The binder covers a largely acidic surface of a DUF2185 domain-containing protein from a Chloroflexota bacterium, made up of several strands, their adjoining loops and a short helix. The binder is a nanobody, and residues are numbered sequentially along each chain.

Target sequence: MGSKQQRWPFPVGPDARAATTKRIVHEGHPILAVVHDIDGDWEFIDNGPLELDDLMLVHLAHIVEHYPEVIEFADLPPGWEARRVDATSDWRRSPLTVEPN

Starting nanobody sequence: QVQLQESGGGLVQAGGSLTLSCAVSGLISSLNAVGWFRQAPGKEREFVAAIELSNGNTYYTDSVKGRFTISRDNAKNTVFLQMNSLKPEDTAVYYCAARNNRSILGLIRPHSYDYWGQGTQVTVSS

Here is the predicted structure of the unmutated complex.
Amino acid sequence: MGSKQQRWPFPVGPDARAATTKRIVHEGHPILAVVHDIDGDWEFIDNGPLELDDLMLVHLAHIVEHYPEVIEFADLPPGWEARRVDATSDWRRSPLTVEPN
Amino acid sequence: QVQLQESGGGLVQAGGSLTLSCAVSGLISSLNAVGWFRQAPGKEREFVAAIELSNGNTYYTDSVKGRFTISRDNAKNTVFLQMNSLKPEDTAVYYCAARNNRSILGLIRPHSYDYWGQGTQVTVSS
């Protein structure tokens, strides 16, 4: 019986650093926003008020392990985000930038 | 499309206070955040503070927490940086900048800002 090789779903490797919050990592708060920035950076955050010292950098594999629902957004293009109001709400995908009208 | 004009810089003694202003004009509806950066001679431009325009959330670098406050006046499209308890190491040219992107990591990165003011000198004497 050999090891099953899992396909990694994100365009960056499992050791890539991603931004998240202390509340998500240490207190199990739900992820409410998934961001794939223009420069290739990934963020997994909530919608609460935050200060910069609440941000943490973690390996992307850590996020996937504890929050496997984010795998749905591995195909999010650079410059896009997905957000929801709370843990039971539907996600909405949108560009990170605001289009002027 | 967006223009930024800083004002309020000057010379102040250590322990003193200054208020910087950033007047924002043009296509303001396209902006997600306004930030302040500073650059001392021989150093790279560094993040000081930012405010997200949709929700009012504010962000500060560690060295200014508790001493600086970023705020805005929506009626006048002006962003302020109140600087209290100033130290000689706060001496720098201060720039306001604006960005269209909602990413959090981008708030602290100069290259993530699309529009820049000309800068205003702050000098803190000992």

All structures and outcomes here are computed predictions, not laboratory measurements. At the start, the binder's CDR3 lies against target D37, D39, D41, E43 and the loop around L96, while its framework and CDR2 meet target E51, L52 and D53. Each step makes substitutions in the parent, the best binder so far.

The first step is R102K+G106I. Binder R102 forms a salt bridge with target E81 and hydrogen-bonds to S94 and the P95 and L96 backbone, while G106 grazes target D37 and E43. As far as predicted binding goes, the pair is strongly detrimental. No reliable pose emerges. Lysine may not reproduce arginine's hydrogen bonds, or isoleucine may not fit where glycine does.

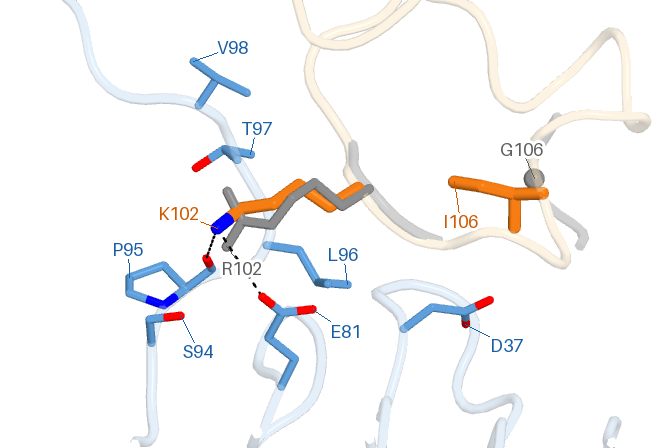
R102K+G106I near target D37, E81 and L96, with old side chains gray, new ones orange and target residues blue. These views use one predicted model apiece and draw its polar contacts as dashes; the discussion ignores those that don't recur across predictions.

In S30D+S103V+I104M, binder S30 brushes target V98, S103 hydrogen-bonds to target D37, and I104 rests on target L55. What follows in the model is severe impairment, with no dependable placement of the binder. Valine cannot supply serine's hydrogen bond, though any of the substitutions could be responsible.

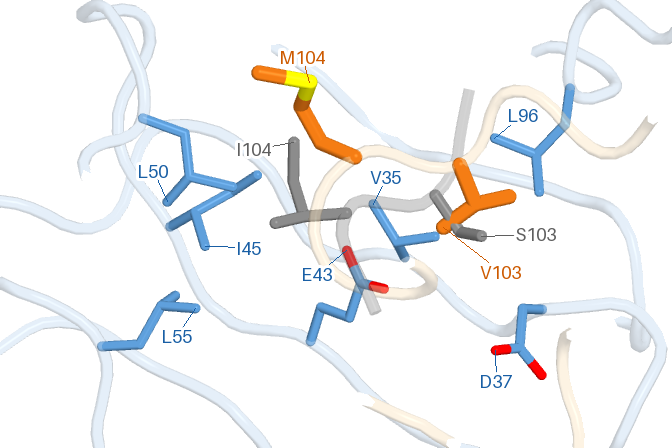
S103V+I104M near target D37, E43 and L55.

S103Y+L105F alters the same serine and binder L105, which lies against target A19, D41 and E43. The predicted result is much poorer binding. The model finds no convincing pose, perhaps because the aromatic rings crowd this stretch of CDR3.

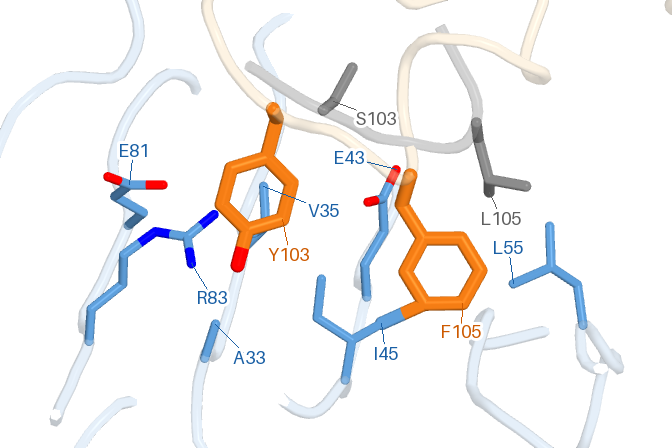
S103Y+L105F near target V35, E43 and L55.

N100L+I108L replaces binder N100, which contacts target T97 and hydrogen-bonds to the V98 backbone, and I108, which touches target L52. Relative to the parent, it is likely neutral for binding and is not kept. L100 only skims the target loop and L108 still meets L52, suggesting that the lost hydrogen bond is dispensable.

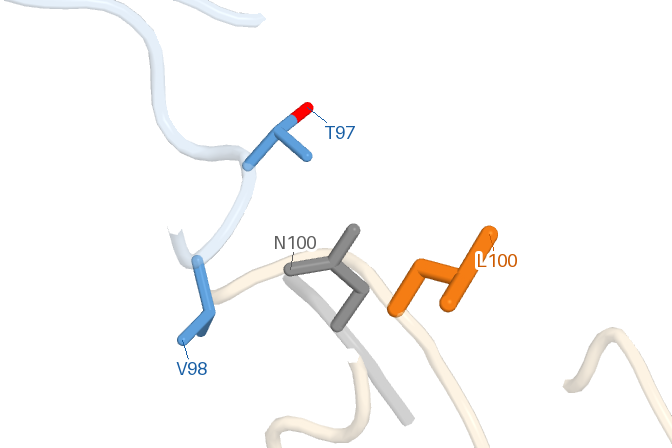
N100L beside target T97 and V98.

S30N+L105F revisits the binder's light contact with target V98 and its leucine against target A19, D41 and E43. For predicted binding, it is detrimental. N30 reaches target P100, and F105 keeps the backbone hydrogen bond to target E43 but trades packing with D41 and E43 for L55 and L57. The ring may fit less well, although the surviving pose implicates S103Y in the earlier collapse.

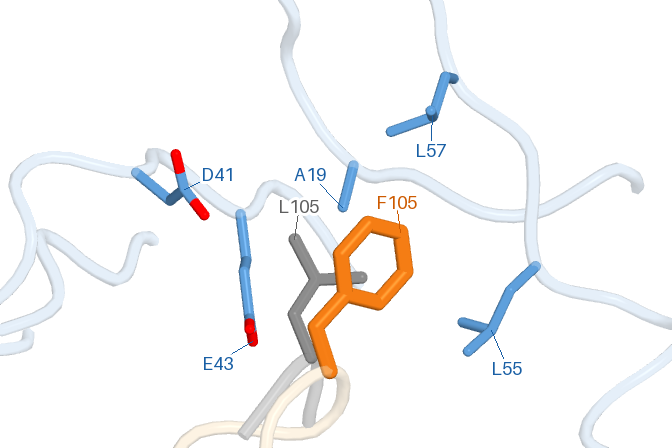
L105F among target A19, E43, L55 and L57.

The binder is next changed by S103T+G106P, at the serine bonded to target D37 and the glycine near D37 and E43. A large impairment is predicted, and the pose becomes uncertain. Threonine retains a hydroxyl, so its extra methyl or proline's backbone constraint may be the obstacle.

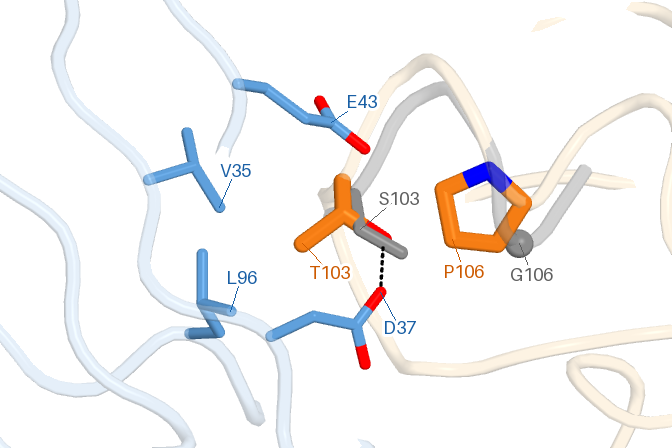
S103T+G106P near target D37 and E43.

In T58K+N101S, binder T58 has no stable target contact, while N101 hydrogen-bonds to target D37 and lies against L96. The prediction is improved binding, and this design becomes the parent. K58 stays clear of the target, S101 lightly touches target I38, L96 and T97, and binder N32 gains a hydrogen bond to the target L96 backbone. A smaller residue at 101 may let the loops settle, or lysine may complement the acidic target from a distance.

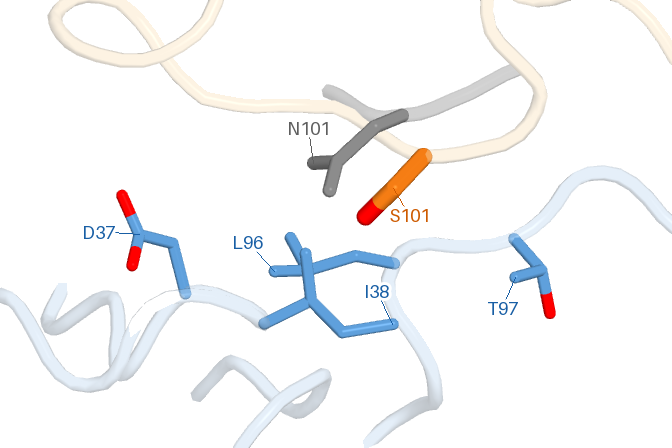
N101S near target D37, I38, L96 and T97.

K58T+S101N+Y113W reverses both substitutions and replaces binder Y113; of these residues, only S101 touches the target, lightly. Relative to the parent, it is likely highly detrimental. N101 regains target D37, but the binder loses the N32 hydrogen bond and the packing of I108 on target L52. This fits the loss of the previous gain, while the contacts do not reveal what W113 contributes.

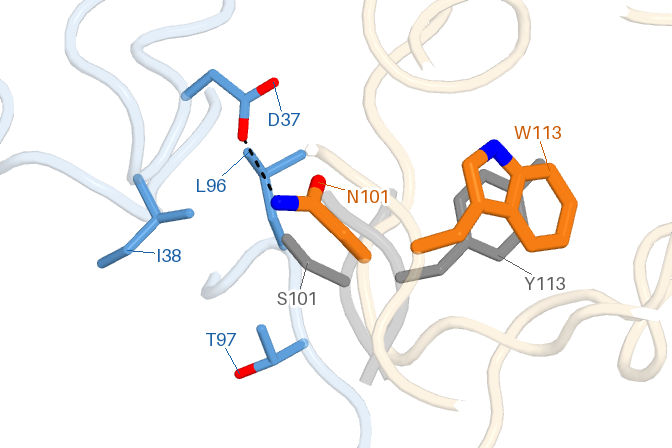
S101N+Y113W with target D37, I38, L96 and T97.

In N100R+I108V+S112R, binder N100 skims target L96 to V98, I108 contacts target L52, and S112 hydrogen-bonds to target D39. As far as modelled binding goes, the set is neutral and is not retained. R100 meets target T97, V108 keeps L52, and R112 forms a salt bridge with D37. Binder N32 and R102 lose their hold on target L96, possibly offsetting these gains.

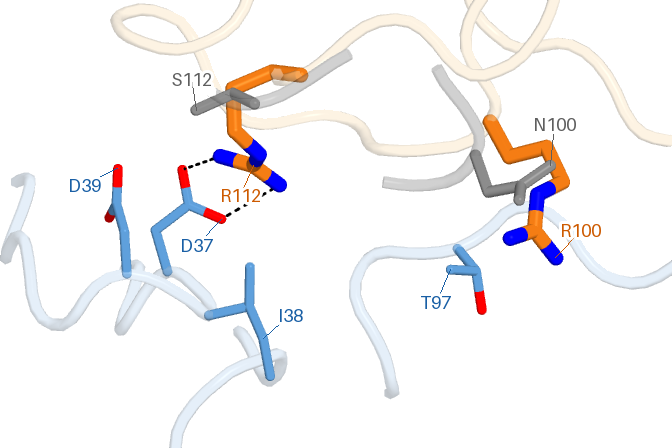
N100R+S112R near target D37, D39 and T97.

N32R+G106H replaces the binder asparagine bonded to the target L96 backbone and the glycine beside target D37 and E43. Severe impairment is predicted, with no trustworthy pose. Both substitutions add bulk, and every replacement of G106 has accompanied this result, suggesting little room there.

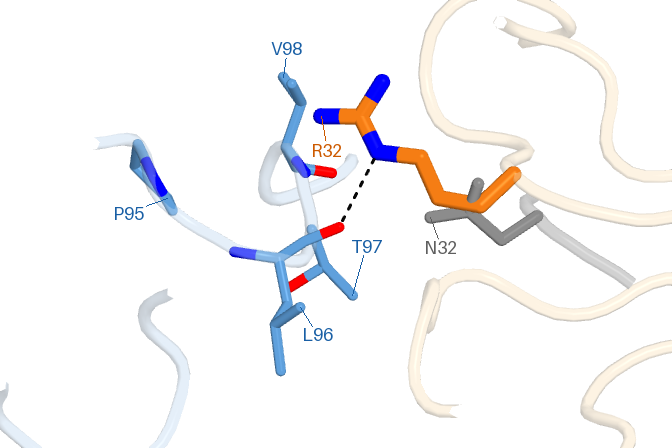
N32R beside target P95 to V98.

S101E+R102M changes binder S101, lightly touching target I38, L96 and T97, and R102, paired with target E81. The expected result is poorer binding. E101 hydrogen-bonds to the target I38 backbone but places negative charge beside D37, while M102 forfeits the salt bridge. Both electrostatic changes plausibly hurt.

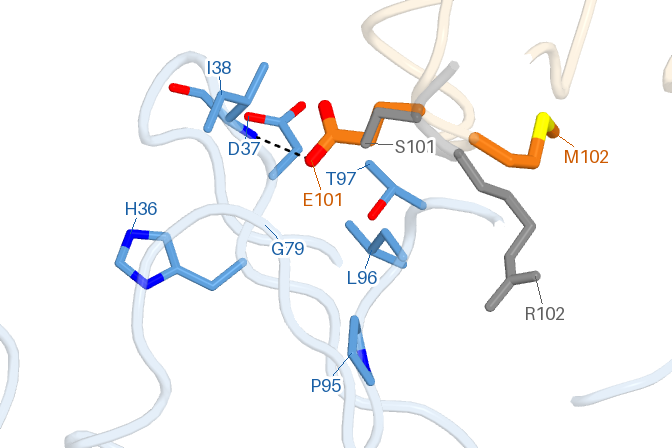
S101E+R102M near target D37, I38 and L96.

S101E+R102N+S112T alters the same positions, plus the binder serine bonded to target D39. It is likely far worse for binding than the parent. E101 again approaches target D37, N102 contacts L96 without bridging to E81, and T112 merely brushes D39. Losing that hydrogen bond may compound the charge penalty.

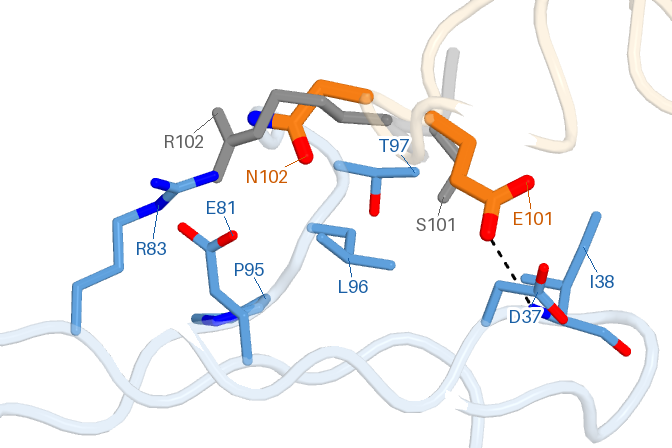
S101E+R102N near target D37, E81 and L96.

In S29F+S112Q, binder S29 grazes target V98 to N101, and S112 hydrogen-bonds to target D39. For predicted binding, the pair is beneficial and is carried forward. F29 only brushes target V98, whereas Q112 hydrogen-bonds to both D37 and D39 and lies against I38. Binder H111 also gains contact with target D39, although the N32 hydrogen bond lapses. Glutamine's longer reach is a plausible cause, but it is not tested alone.

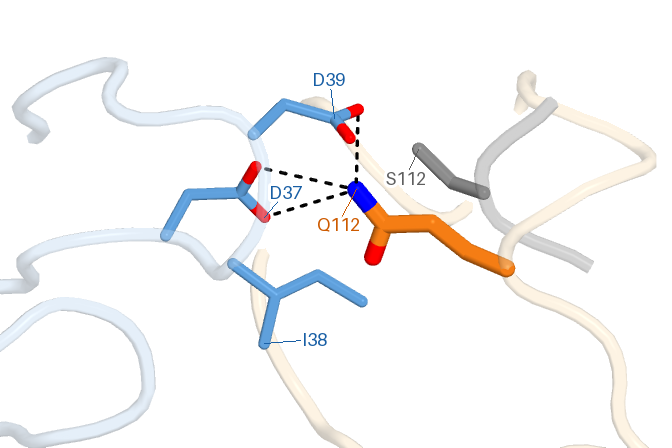
S112Q beside target D37, I38 and D39.

The binder is then changed by S101N+R109K+Y113W. Its S101 skims target L96 and T97, R109 forms salt bridges with target D37, D39 and D41, and Y113 has no lasting contact. Impairment is predicted. N101 rests on target L96, W113 stays uninvolved, and K109 keeps D39 and D41 but loses D37. Arginine's broad guanidinium group probably spans this acidic cluster better.

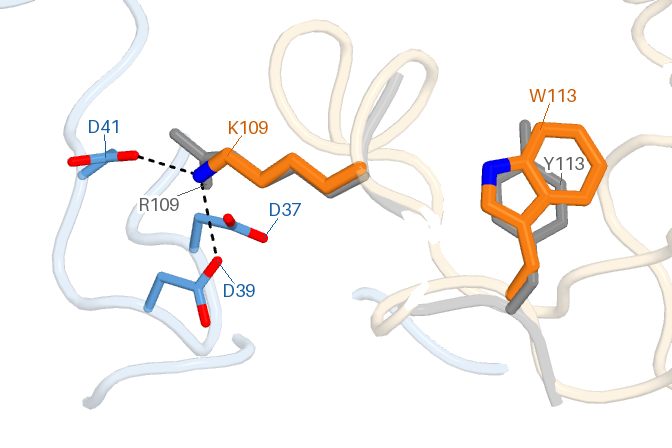
R109K+Y113W with target D37, D39 and D41.

In N100R+S101T+I108V, binder N100 contacts target T97, S101 skims L96 and T97, and I108 grazes L52. The prediction is improved binding, making this the new parent. R100 and V108 touch the target only lightly, T101 packs against target I38, and binder N32 recovers its hydrogen bond. Because the other substitutions appeared in a neutral step, threonine's added methyl is a likely contributor, though the backgrounds differ.

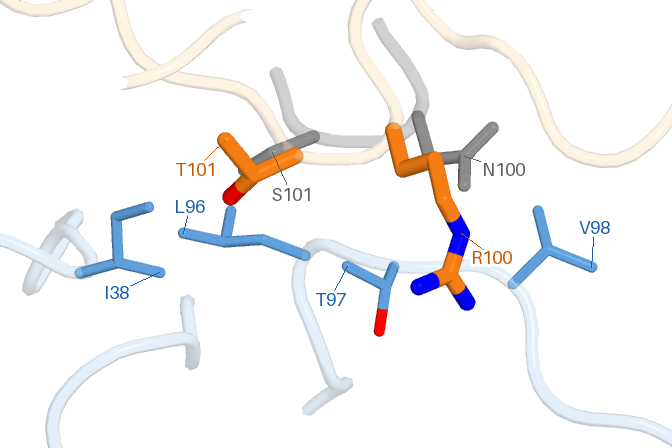
N100R+S101T near target I38, L96 and T97.

L105M+R109A replaces the binder leucine against target A19, D41 and E43 and the arginine bridging the target aspartates. Relative to the parent, it is likely detrimental. M105 retains target A19 and the backbone hydrogen bond to E43, but A109 makes no persistent contact. The missing salt bridges and reduced packing could each explain the decline.

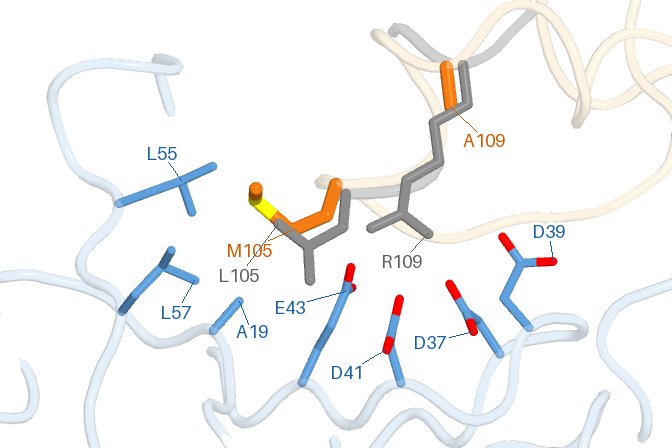
L105M+R109A near target A19, D37, D39 and D41.

In F29S+Q112E, binder F29 brushes target V98, and Q112 hydrogen-bonds to target D37 and D39. As far as predicted binding goes, the pair is strongly detrimental. S29 keeps the light contact, but E112 sets a carboxylate beside both aspartates, and binder S103 and T101 lose target D37 and I38, respectively. Charge repulsion is the likely explanation.

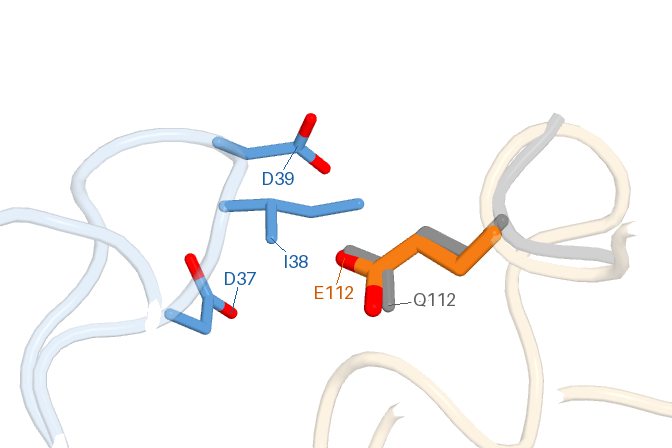
Q112E beside target D37, I38 and D39.

R99E+T101D+Q112R changes binder R99, which has no steady target contact, T101, against target I38, and Q112, bonded to target D37 and D39. What follows is a large predicted impairment. R112 forms salt bridges with both aspartates, but D101 shifts to target T97, and binder N32 and R102 lose contact with target L96. Since R112 appeared in a neutral step, the added negative charge at 99 and 101 is the more probable cause.

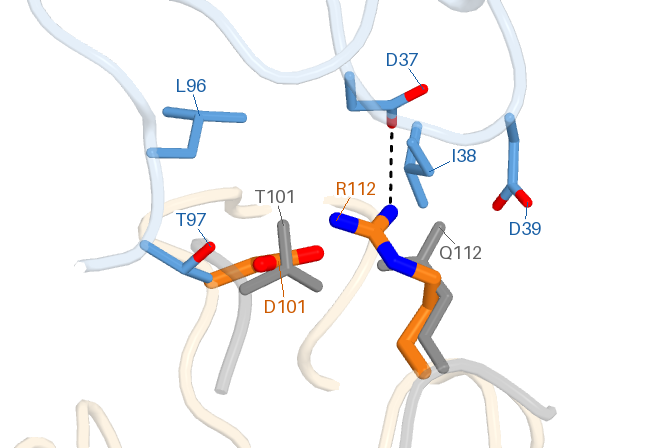
T101D+Q112R near target D37, I38, D39 and T97.

The best design overall carries S29F+T58K+N100R+N101T+I108V+S112Q relative to the start. It is predicted to bind far better, and its interface is modelled with confidence.

Final nanobody sequence: QVQLQESGGGLVQAGGSLTLSCAVSGLIFSLNAVGWFRQAPGKEREFVAAIELSNGNKYYTDSVKGRFTISRDNAKNTVFLQMNSLKPEDTAVYYCAARRTRSILGLVRPHQYDYWGQGTQVTVSS

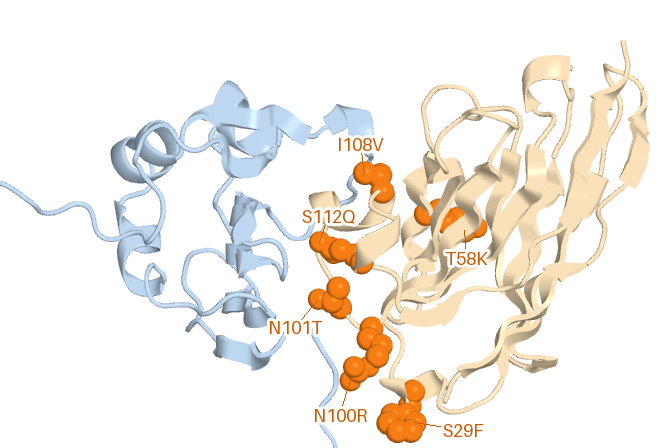
The final complex, with the target pale blue, the binder pale orange and side chains that differ from the start as orange spheres.

The predictions favor a binder that meets target D37, D39 and D41 with positive charge and hydrogen-bond donors: arginine at 109, glutamine at 112 and serine at 103. They also favor a small, uncharged residue at binder 101, with threonine reaching target I38, and arginine at 102 for target E81. Binder I104 and L105 supply aliphatic packing and backbone hydrogen bonds to target E43. At the edges, binder N32 bonds to the target L96 backbone, F47 and Y59 cover target L52, and K65 pairs with target E51 and D53, while binder positions 100 and 108 appear tolerant. The predictions disfavor acidic residues at binder 101 or 112, larger side chains at 103 or 106, and replacement of R102, L105 or R109, although each of these inferences rests on substitutions made in combination.